Changing a minibinder against Roseospira hemerythrin

The target was a hemerythrin from Roseospira, a member of a protein family known for binding oxygen at a pair of iron atoms. The sequence used may represent one domain of the protein.

Target sequence: MALIEWKERMSVGVEALDNDHRKLIGLLNQLHDVMRSERSDETPSQIVRELVKYTEYHFDCEERLMRLSRYPDYEAHVRIHRDLKRRLVSFEQKLLSVPESEALILPLFDFLSDWLMRHILREDMKYRPYLTRATPTASAPTTDTPAKDTPAKDTKDTTAPPPTAPSTSP

The site lay mostly on helices. It had a nonpolar patch formed by Phe91, Leu104, Pro107, Leu108 and Phe111, bordered by the charged residues Arg87, Lys94, Asp110, Asp114 and Arg118.

Starting binder, 86 residues: QVDRDILRKIASGARFLAQYGEEPPTYDSELSPRLAEFSDRLIAAGKESDDDEYAERSAAILAELNEEEAEALYEFFFDEMDRQFQ

This is the structural model for those sequences.
């Protein structure tokens, strides 16, 4: 039984971010199942650790896209992410420091799941209009690795003007 | 008819705050005195009871709530957990 089901109204309009959100929901459902199963070969703390790691990855991806799209409330959103990451780590630490029992783990799960779902449904929806508009460079695959150039068509007219990044502000 | 899932979340949150909260809940003017009393009763039950006893005591307390009251009380506990985990 999936406690949280993905629904189309949860979409933020960016497939990569929707996939991340589906993964986070899957980890929450997995945690719920493990808490209610006494024969699982996974422990709640193992799944919470995965949730911590995936949340960090996901927030980094979101912050990068918000910055590239010049989302006006970027700084406020990043603060929310920092607070959520801190709370998730605190949750993991409390889970490790208390005796493992369903009565103690379930309220932590309810709090965590509502926290994450409120963030997705309320705060992430605010960036949707900005991340879904076309940007000249955001539609191309972006890689920071040194490119092994494809030997296909090296068409000469690739002199784009260099982008100027003005944002070293004190 | 109150959503059973929200009542479960209230009971679980109150027990967690009773056992692991670092300070008592703070009641502002947004929570009615009646709901503040329910919160105090749930916290006391959470401190005093084992799992089976708490399940019975919390169910009895929460049976008195209507849907609007349950939603308000859940939002209060959500905010309280958020405040104490900062």

This minibinder faced the site with its first and fourth helices. Each step made several replacements in the parent sequence, meaning the best design up to that point, and was judged against it. All structures and binding effects described here were computed estimates, which only experiments could confirm.

Step 1. Three replacements were made in the binder's first helix: Gly13 to Trp, Phe16 to Leu and Tyr20 to Ile. Gly13 had only grazed the target's Pro107, Phe16 had rested on Pro107 and Leu108, and Tyr20 had met Leu104. The prediction was that these changes would greatly improve binding, and the variant became the parent sequence. Trp13 lay against the target's Pro107, Asp110 and Phe111 and hydrogen-bonded to the backbone of Pro107. Leu16 added the target's Leu104 to its position's contacts, while Ile20 made no lasting contact. Filling the space beside glycine with a large ring that can donate a hydrogen bond was a plausible source of the gain, though the three replacements were not tested separately.

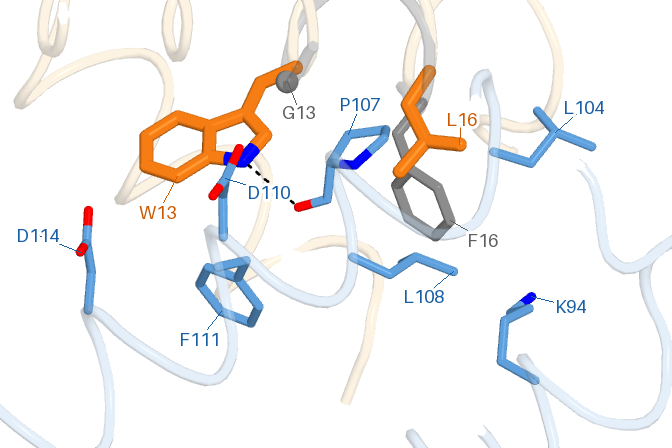
Binder replacements Gly13 to Trp and Phe16 to Leu near the target's Leu104, Pro107, Leu108, Asp110 and Phe111, with old side chains in gray, new ones in orange and target residues in blue. Dashes in these pictures mark polar contacts in a single prediction; some don't hold up in repeat predictions, and the text doesn't count them.

Step 2. The binder's Leu16 was changed to Ile and Phe85 to Gln. Leu16 had covered the target's Leu104, Pro107 and Leu108, and Phe85, in the fourth helix, had leaned on Lys94. The pair was a large predicted loss for binding and was dropped. Ile16 no longer reached the target's Leu108, and Gln85 sat against Phe111 instead of Lys94. Isoleucine branches closer to the backbone than leucine, which may have spoiled the fit, although the polar glutamine could also have contributed.

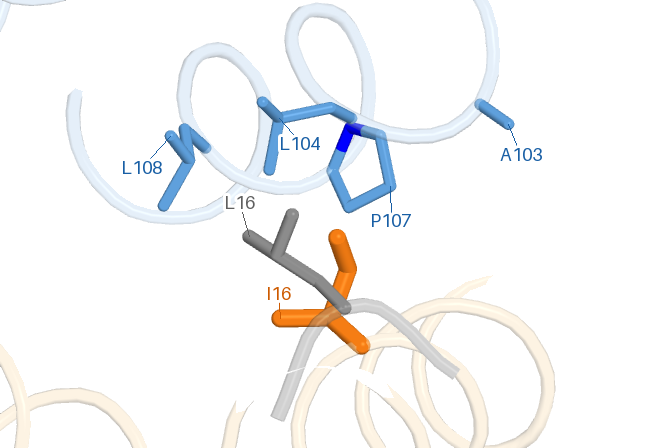
Leu16 to Ile in the binder, beside the target's Leu104, Pro107 and Leu108.

Step 3. Arg8 went to Gln and Trp13 to Phe. Arg8 had formed a salt bridge with the target's Asp110, next to where Trp13 held Pro107. In the modelling, this binder fell far short of the parent sequence, which was retained. Gln8 found no stable partner. Phe13 touched the target's Asp110, Phe111 and Asp114 but lost Pro107, and the binder's Gln19 picked up Leu104. Glutamine has no charge and phenylalanine lacks tryptophan's ring NH, so the loss of either polar link might have explained the drop.

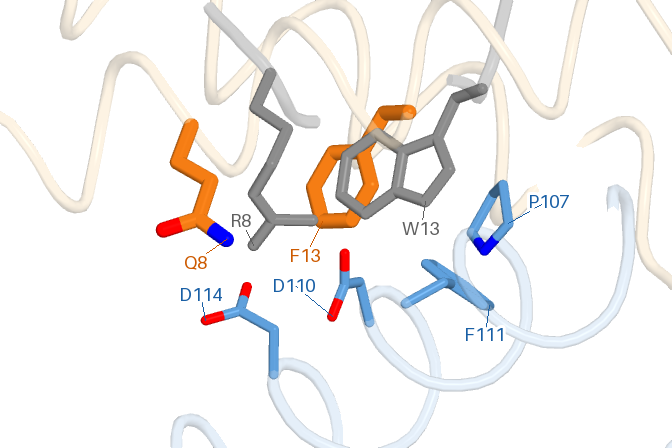
Binder replacements Arg8 to Gln and Trp13 to Phe, with the target's Pro107, Asp110, Phe111 and Asp114.

Step 4. Leu16 and Asp82 were both replaced by Glu. Leu16 had occupied the target's nonpolar patch, while Asp82 had paired with its Arg87 and touched Phe111. Predicted engagement of the target waned sharply, and neither replacement was kept. The variant could not be placed reliably, so its contacts were unknown. A charge among leucines and proline is costly to bury, which made Glu16 the likelier culprit, but the longer acid at 82 may also have fitted poorly.

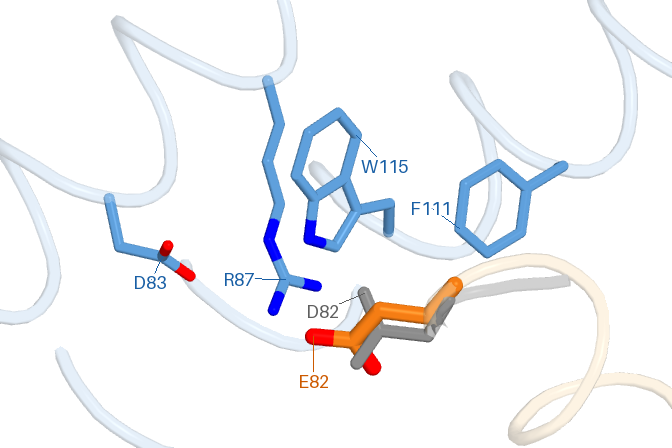
Asp82 to Glu in the binder, overlaid on the parent's pose near the target's Arg87 and Phe111.

Step 5. The next replacements were Ser12 to Asn and Phe78 to Leu. Ser12 had sat against the target's Pro107, and Phe78 had spanned Phe111, Asp114, Trp115 and Arg118. Were these changes made, binding would be expected to suffer badly, so the parent sequence stayed. No dependable binding arrangement emerged. Asparagine may have crowded a close approach to the proline, and leucine may have been a poor substitute for a flat ring beside the target's Phe111.

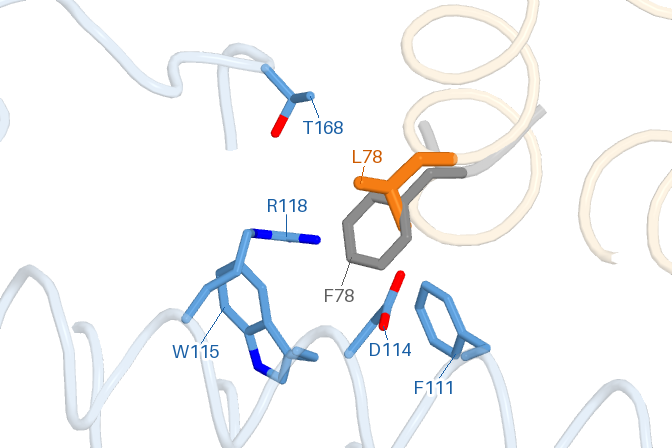
Phe78 to Leu in the binder, with the target's Phe111, Asp114, Trp115 and Arg118.

Step 6. Arg8 became Tyr, Tyr74 became Glu and Phe78 became Trp. Arg8 had paired with the target's Asp110, Tyr74 had hydrogen-bonded to Asp114, and Phe78 had lain against Phe111 and its neighbours. Together these were a heavy loss for computed binding and were discarded. With the binder's position uncertain, the reasons could only be inferred. Both aspartates stood to lose a partner, Glu74 would have brought negative charge toward one of them, and tryptophan may have been too bulky at 78.

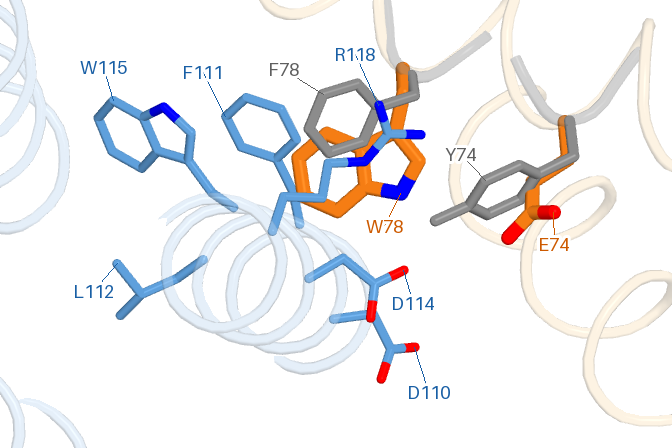
Binder replacements Tyr74 to Glu and Phe78 to Trp, overlaid on the parent's pose beside the target's Phe111, Asp114, Trp115 and Arg118.

Step 7. Gln replaced both Leu16 and Phe78, which had contacted the target around Pro107 and Phe111 respectively. The resulting binder was predicted to underperform the parent sequence by a wide margin and was set aside. It had no convincing placement on the target. A flexible polar amide probably covered these surfaces poorly, though the effects on the two binder helices could not be told apart.

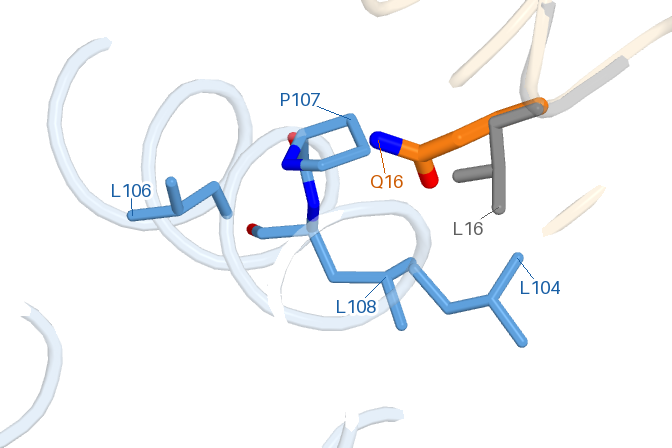
Leu16 to Gln in the binder, overlaid on the parent's pose near the target's Leu104, Pro107 and Leu108.

Step 8. Leu16 was changed to Tyr and Glu48 to Ser. Leu16 had touched the target's Leu104, Pro107 and Leu108, whereas Glu48, in a binder loop, had no regular contact. Modelled engagement of the target intensified, and both replacements entered the parent sequence. Tyr16 kept the same partners and Ser48 stayed off the interface. Elsewhere, the binder's Ile20 reached the target's Leu104, and Phe85 gained Ser90 and Phe111. The broad tyrosine ring may have seated the binder better, but an indirect effect of Ser48 could not be excluded.

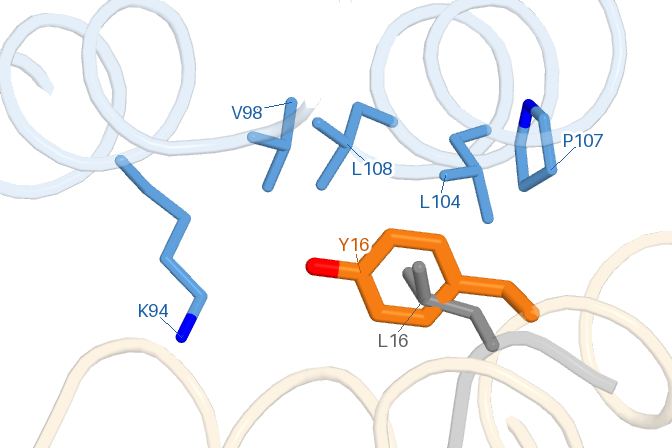
Leu16 to Tyr in the binder, with the target's Lys94, Val98, Leu104, Pro107 and Leu108.

Step 9. Ser12, which had adjoined the target's Pro107, went to Phe, and Phe78, which had covered Phe111 and nearby residues, went to Gln. With these changes, binding would probably be severely compromised, according to the calculation, and they were not carried forward. The modelled complex was too uncertain to read. As in step 5, a larger side chain at 12 may have lacked room, but both steps had also removed the ring at 78.

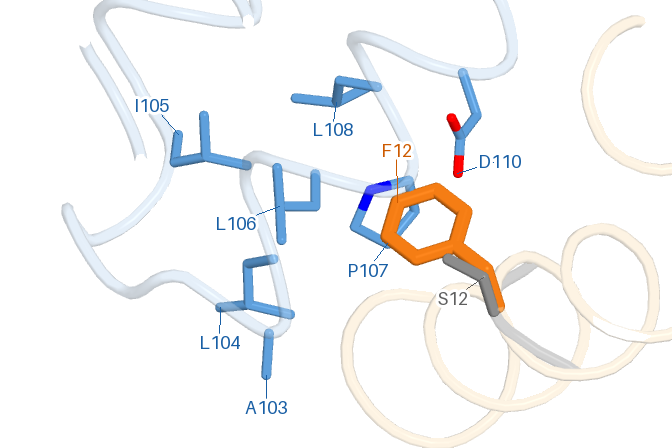
Ser12 to Phe in the binder, overlaid on the parent's pose beside the target's Leu106, Pro107 and Asp110.

Step 10. Ile20 was returned to Tyr, and Phe85 was changed to Ala. Ile20 had touched the target's Leu104. Phe85 had contacted Ser90, Phe91, Lys94, Leu108 and Phe111 of the target, with a backbone hydrogen bond to Ser90. The pair was roughly binding-neutral in the prediction, and the parent sequence was left as it was. Tyr20 hydrogen-bonded to the target's Ser101 and lay against Ala103 and Leu104, while Ala85 only brushed Arg87 and Leu108. A gain at one position may have offset a loss at the other, or neither may have mattered much.

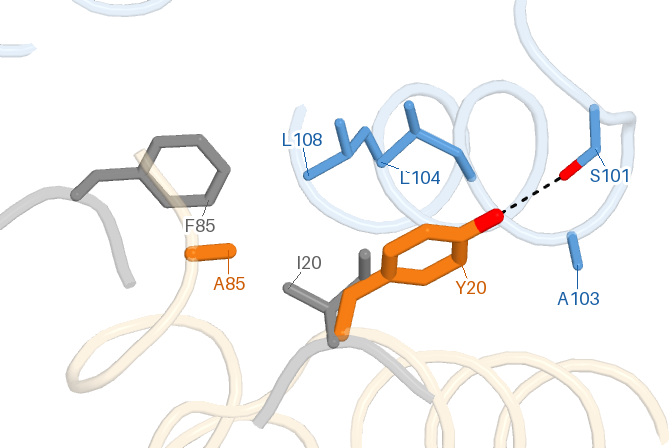
Binder replacements Ile20 to Tyr and Phe85 to Ala, with the old binder overlaid on the new pose near the target's Ser101, Ala103, Leu104 and Leu108.

Step 11. Tyr16 became Gln and Tyr74 became Phe. The first had covered the target's Leu104, Pro107 and Leu108, and the second had hydrogen-bonded to Asp114. This binder did far worse than the parent sequence in the computation and was abandoned. No trustworthy complex was obtained. Glutamine again seemed ill suited to the nonpolar patch, and phenylalanine lacked the hydroxyl needed to bond with the aspartate.

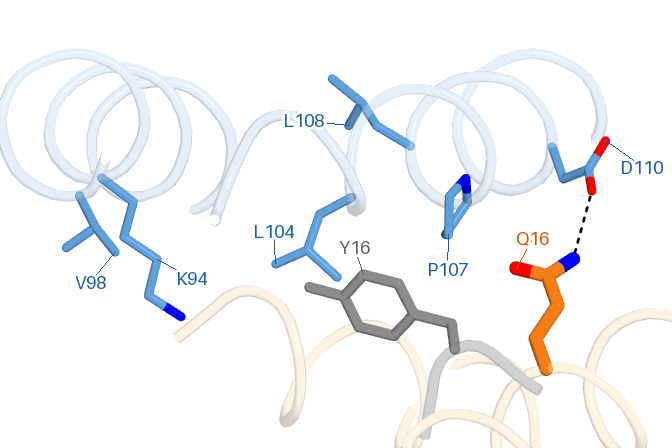
Tyr16 to Gln in the binder, near the target's Leu104, Pro107 and Leu108.

Step 12. Trp13 went to Met, Phe78 to Trp and Met81 to Ser. All three original residues had touched the target's Phe111, and Trp13 had also bonded to the backbone of Pro107. Computed engagement of the target fell steeply, leaving the parent sequence in place. The variant's position was unresolved. Methionine and serine would have offered less cover for Phe111, and a larger ring at 78 apparently did not make up for it.

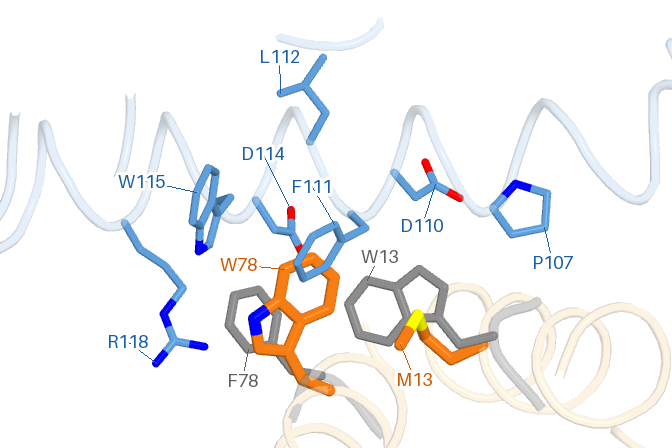
Binder replacements Trp13 to Met and Phe78 to Trp, overlaid on the parent's pose with the target's Pro107, Asp110, Phe111 and Trp115.

Step 13. Glu75 was changed to Gln and Phe78 to Leu. Glu75 had made a salt bridge with the target's Arg118, which Phe78 had also touched along with Phe111, Asp114 and Trp115. If adopted, these replacements were expected to weaken binding greatly, so they were left out. Gln75 had no consistent contact, and Leu78 retained only the target's Phe111 and Arg118. The binder's Trp13 gained the target's Asp114 while Tyr16 lost Leu104, suggesting a shift across the interface. The missing charge, the missing ring or both could have been responsible.

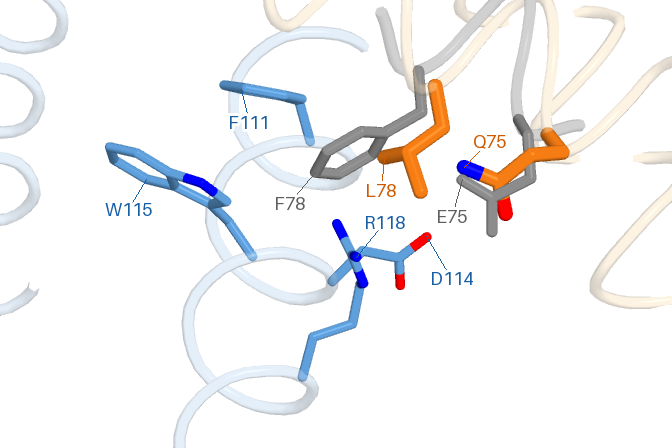
Binder replacements Glu75 to Gln and Phe78 to Leu, beside the target's Phe111, Asp114, Trp115 and Arg118.

Step 14. Trp13 became Leu, Asp82 became Met and Phe85 became Arg. Trp13 had held the target's Pro107, Asp82 had paired with Arg87, and Phe85 had nestled by Phe91 and Lys94. The combination was a major predicted loss for binding and went no further. It gave no credible binding geometry. Leucine could not supply tryptophan's hydrogen bond, and removing an acid while adding arginine near the target's Arg87 and Lys94 probably turned attraction into repulsion.

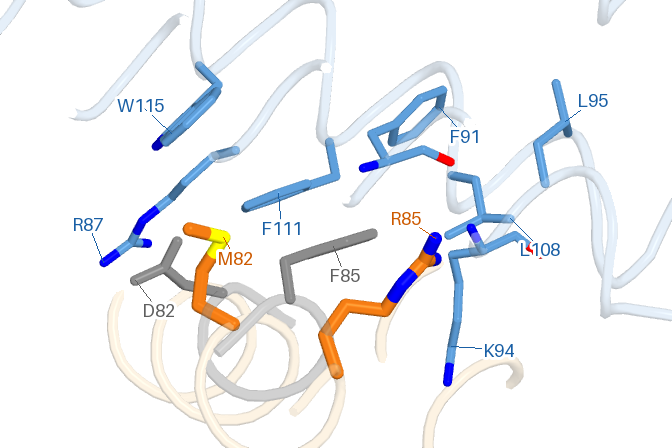
Binder replacements Asp82 to Met and Phe85 to Arg, overlaid on the parent's pose near the target's Arg87, Phe91, Lys94 and Phe111.

Step 15. Phe78 was changed to His and Met81 to Tyr. Phe78 had spanned the target's Phe111, Asp114, Trp115 and Arg118, while Met81 had touched Phe111 alone. This binder was predicted to outperform the parent sequence and took its place. His78 kept only Phe111, but Tyr81 lay against Pro107 and Phe111 and hydrogen-bonded to the target's backbone at Leu108. The binder's Ser12 gained the target's Leu106, and Ile20 gained Val98 and Ala103. In exchange, its Lys9 lost a salt bridge to the target's Asp114, and Tyr16 lost Leu108. Tyr81 may have driven the gain, with histidine preserving a compact ring at 78, but neither was tested alone.

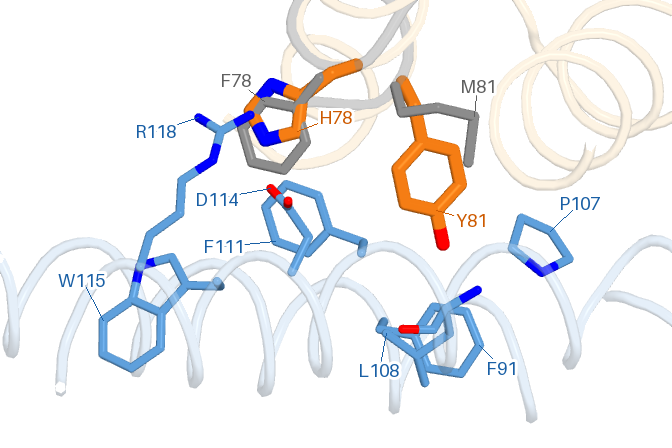
Binder replacements Phe78 to His and Met81 to Tyr, with the target's Pro107, Leu108, Phe111 and Trp115.

Step 16. Trp13 went to Lys and Tyr16 to Ile. Both rings had rested on the target's Pro107, with Trp13 extending to Asp110 and Phe111, and Tyr16 to Leu104. Engagement of the target was predicted to wane markedly, and the parent sequence stood. The modelling did not settle on a reliable complex. Lysine might have paired with the target's Asp110, but that probably could not compensate for stripping both rings from the proline.

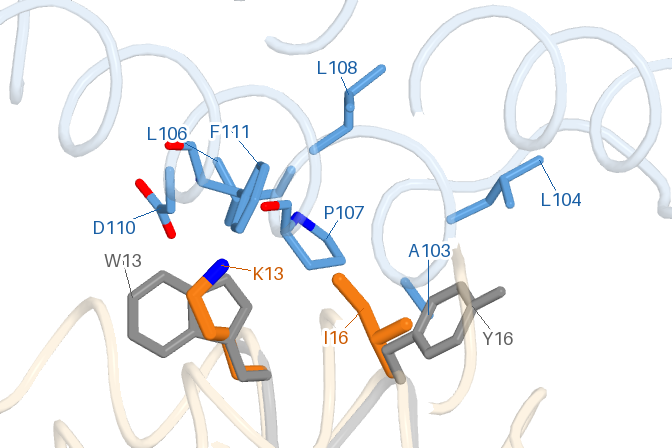
Binder replacements Trp13 to Lys and Tyr16 to Ile, overlaid on the parent's pose beside the target's Leu104, Pro107, Asp110 and Phe111.

Step 17. Ile20 became Lys and Tyr81 became Ile. Ile20 had touched the target's Val98, Ala103 and Leu104, and Tyr81 had met Pro107, Phe111 and the Leu108 backbone. These changes would be expected to impair binding substantially, and they were not kept. Lys20 retained only the target's Leu104, and Ile81 only Phe111. The binder regained contacts from Lys9 to the target's Asp114, Glu75 to Arg118 and Tyr16 to Leu108. However, its Ser12 lost the target's Leu106 and a hydrogen bond to Asp110, and its Glu22 lost a salt bridge to Lys94. The restored salt bridges apparently could not offset thinner nonpolar contact and the lost hydrogen bonds.

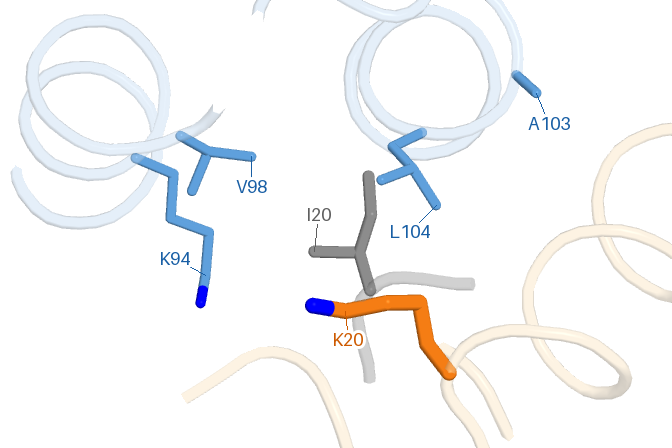
Ile20 to Lys in the binder, near the target's Lys94, Val98, Ala103 and Leu104.

The best design overall came from step 15. It carried Trp13, Tyr16, Ile20, Ser48, His78 and Tyr81, had a confidently modelled interface, and was predicted to bind far better than the starting binder.

Final sequence: QVDRDILRKIASWARYLAQIGEEPPTYDSELSPRLAEFSDRLIAAGKSSDDDEYAERSAAILAELNEEEAEALYEFFHDEYDRQFQ

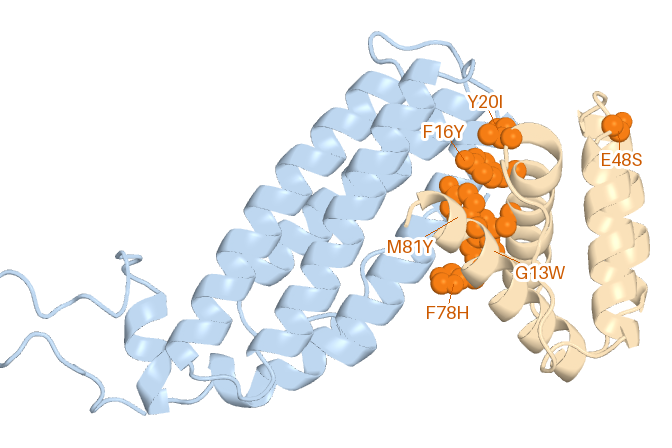
The whole final complex, with the target in pale blue, the binder in pale orange and side chains that differ from the start as orange spheres.

Because replacements always came in groups, the lessons for individual positions were inferences. The predictions favored covering the target's Pro107 and Phe111 with rings that could also donate hydrogen bonds to its backbone, as the binder's Trp13 and Tyr81 did. They favored Tyr, or else Leu, at binder position 16 over the target's Leu104 and Pro107, a small Ser at 12, and Phe or His at 78. Position 20 accommodated Ile or Tyr, and Phe85 could give way to Ala when Tyr20 accompanied it. Around the rim, the favored designs kept Arg8 for the target's Asp110, Tyr74 for Asp114 and Asp82 for Arg87, whereas the salt bridges to Asp114 and Arg118 appeared dispensable.

The predictions disfavored combinations that removed Trp13, enlarged Ser12, put Ile, Gln or Glu at 16, put Leu, Gln or Trp at 78, or put Ser or Ile at 81. They also argued against placing like charges opposite the target's charged rim. What they favored was close-fitting cover for the nonpolar patch, held in place by hydrogen bonds and complementary charges at its edges.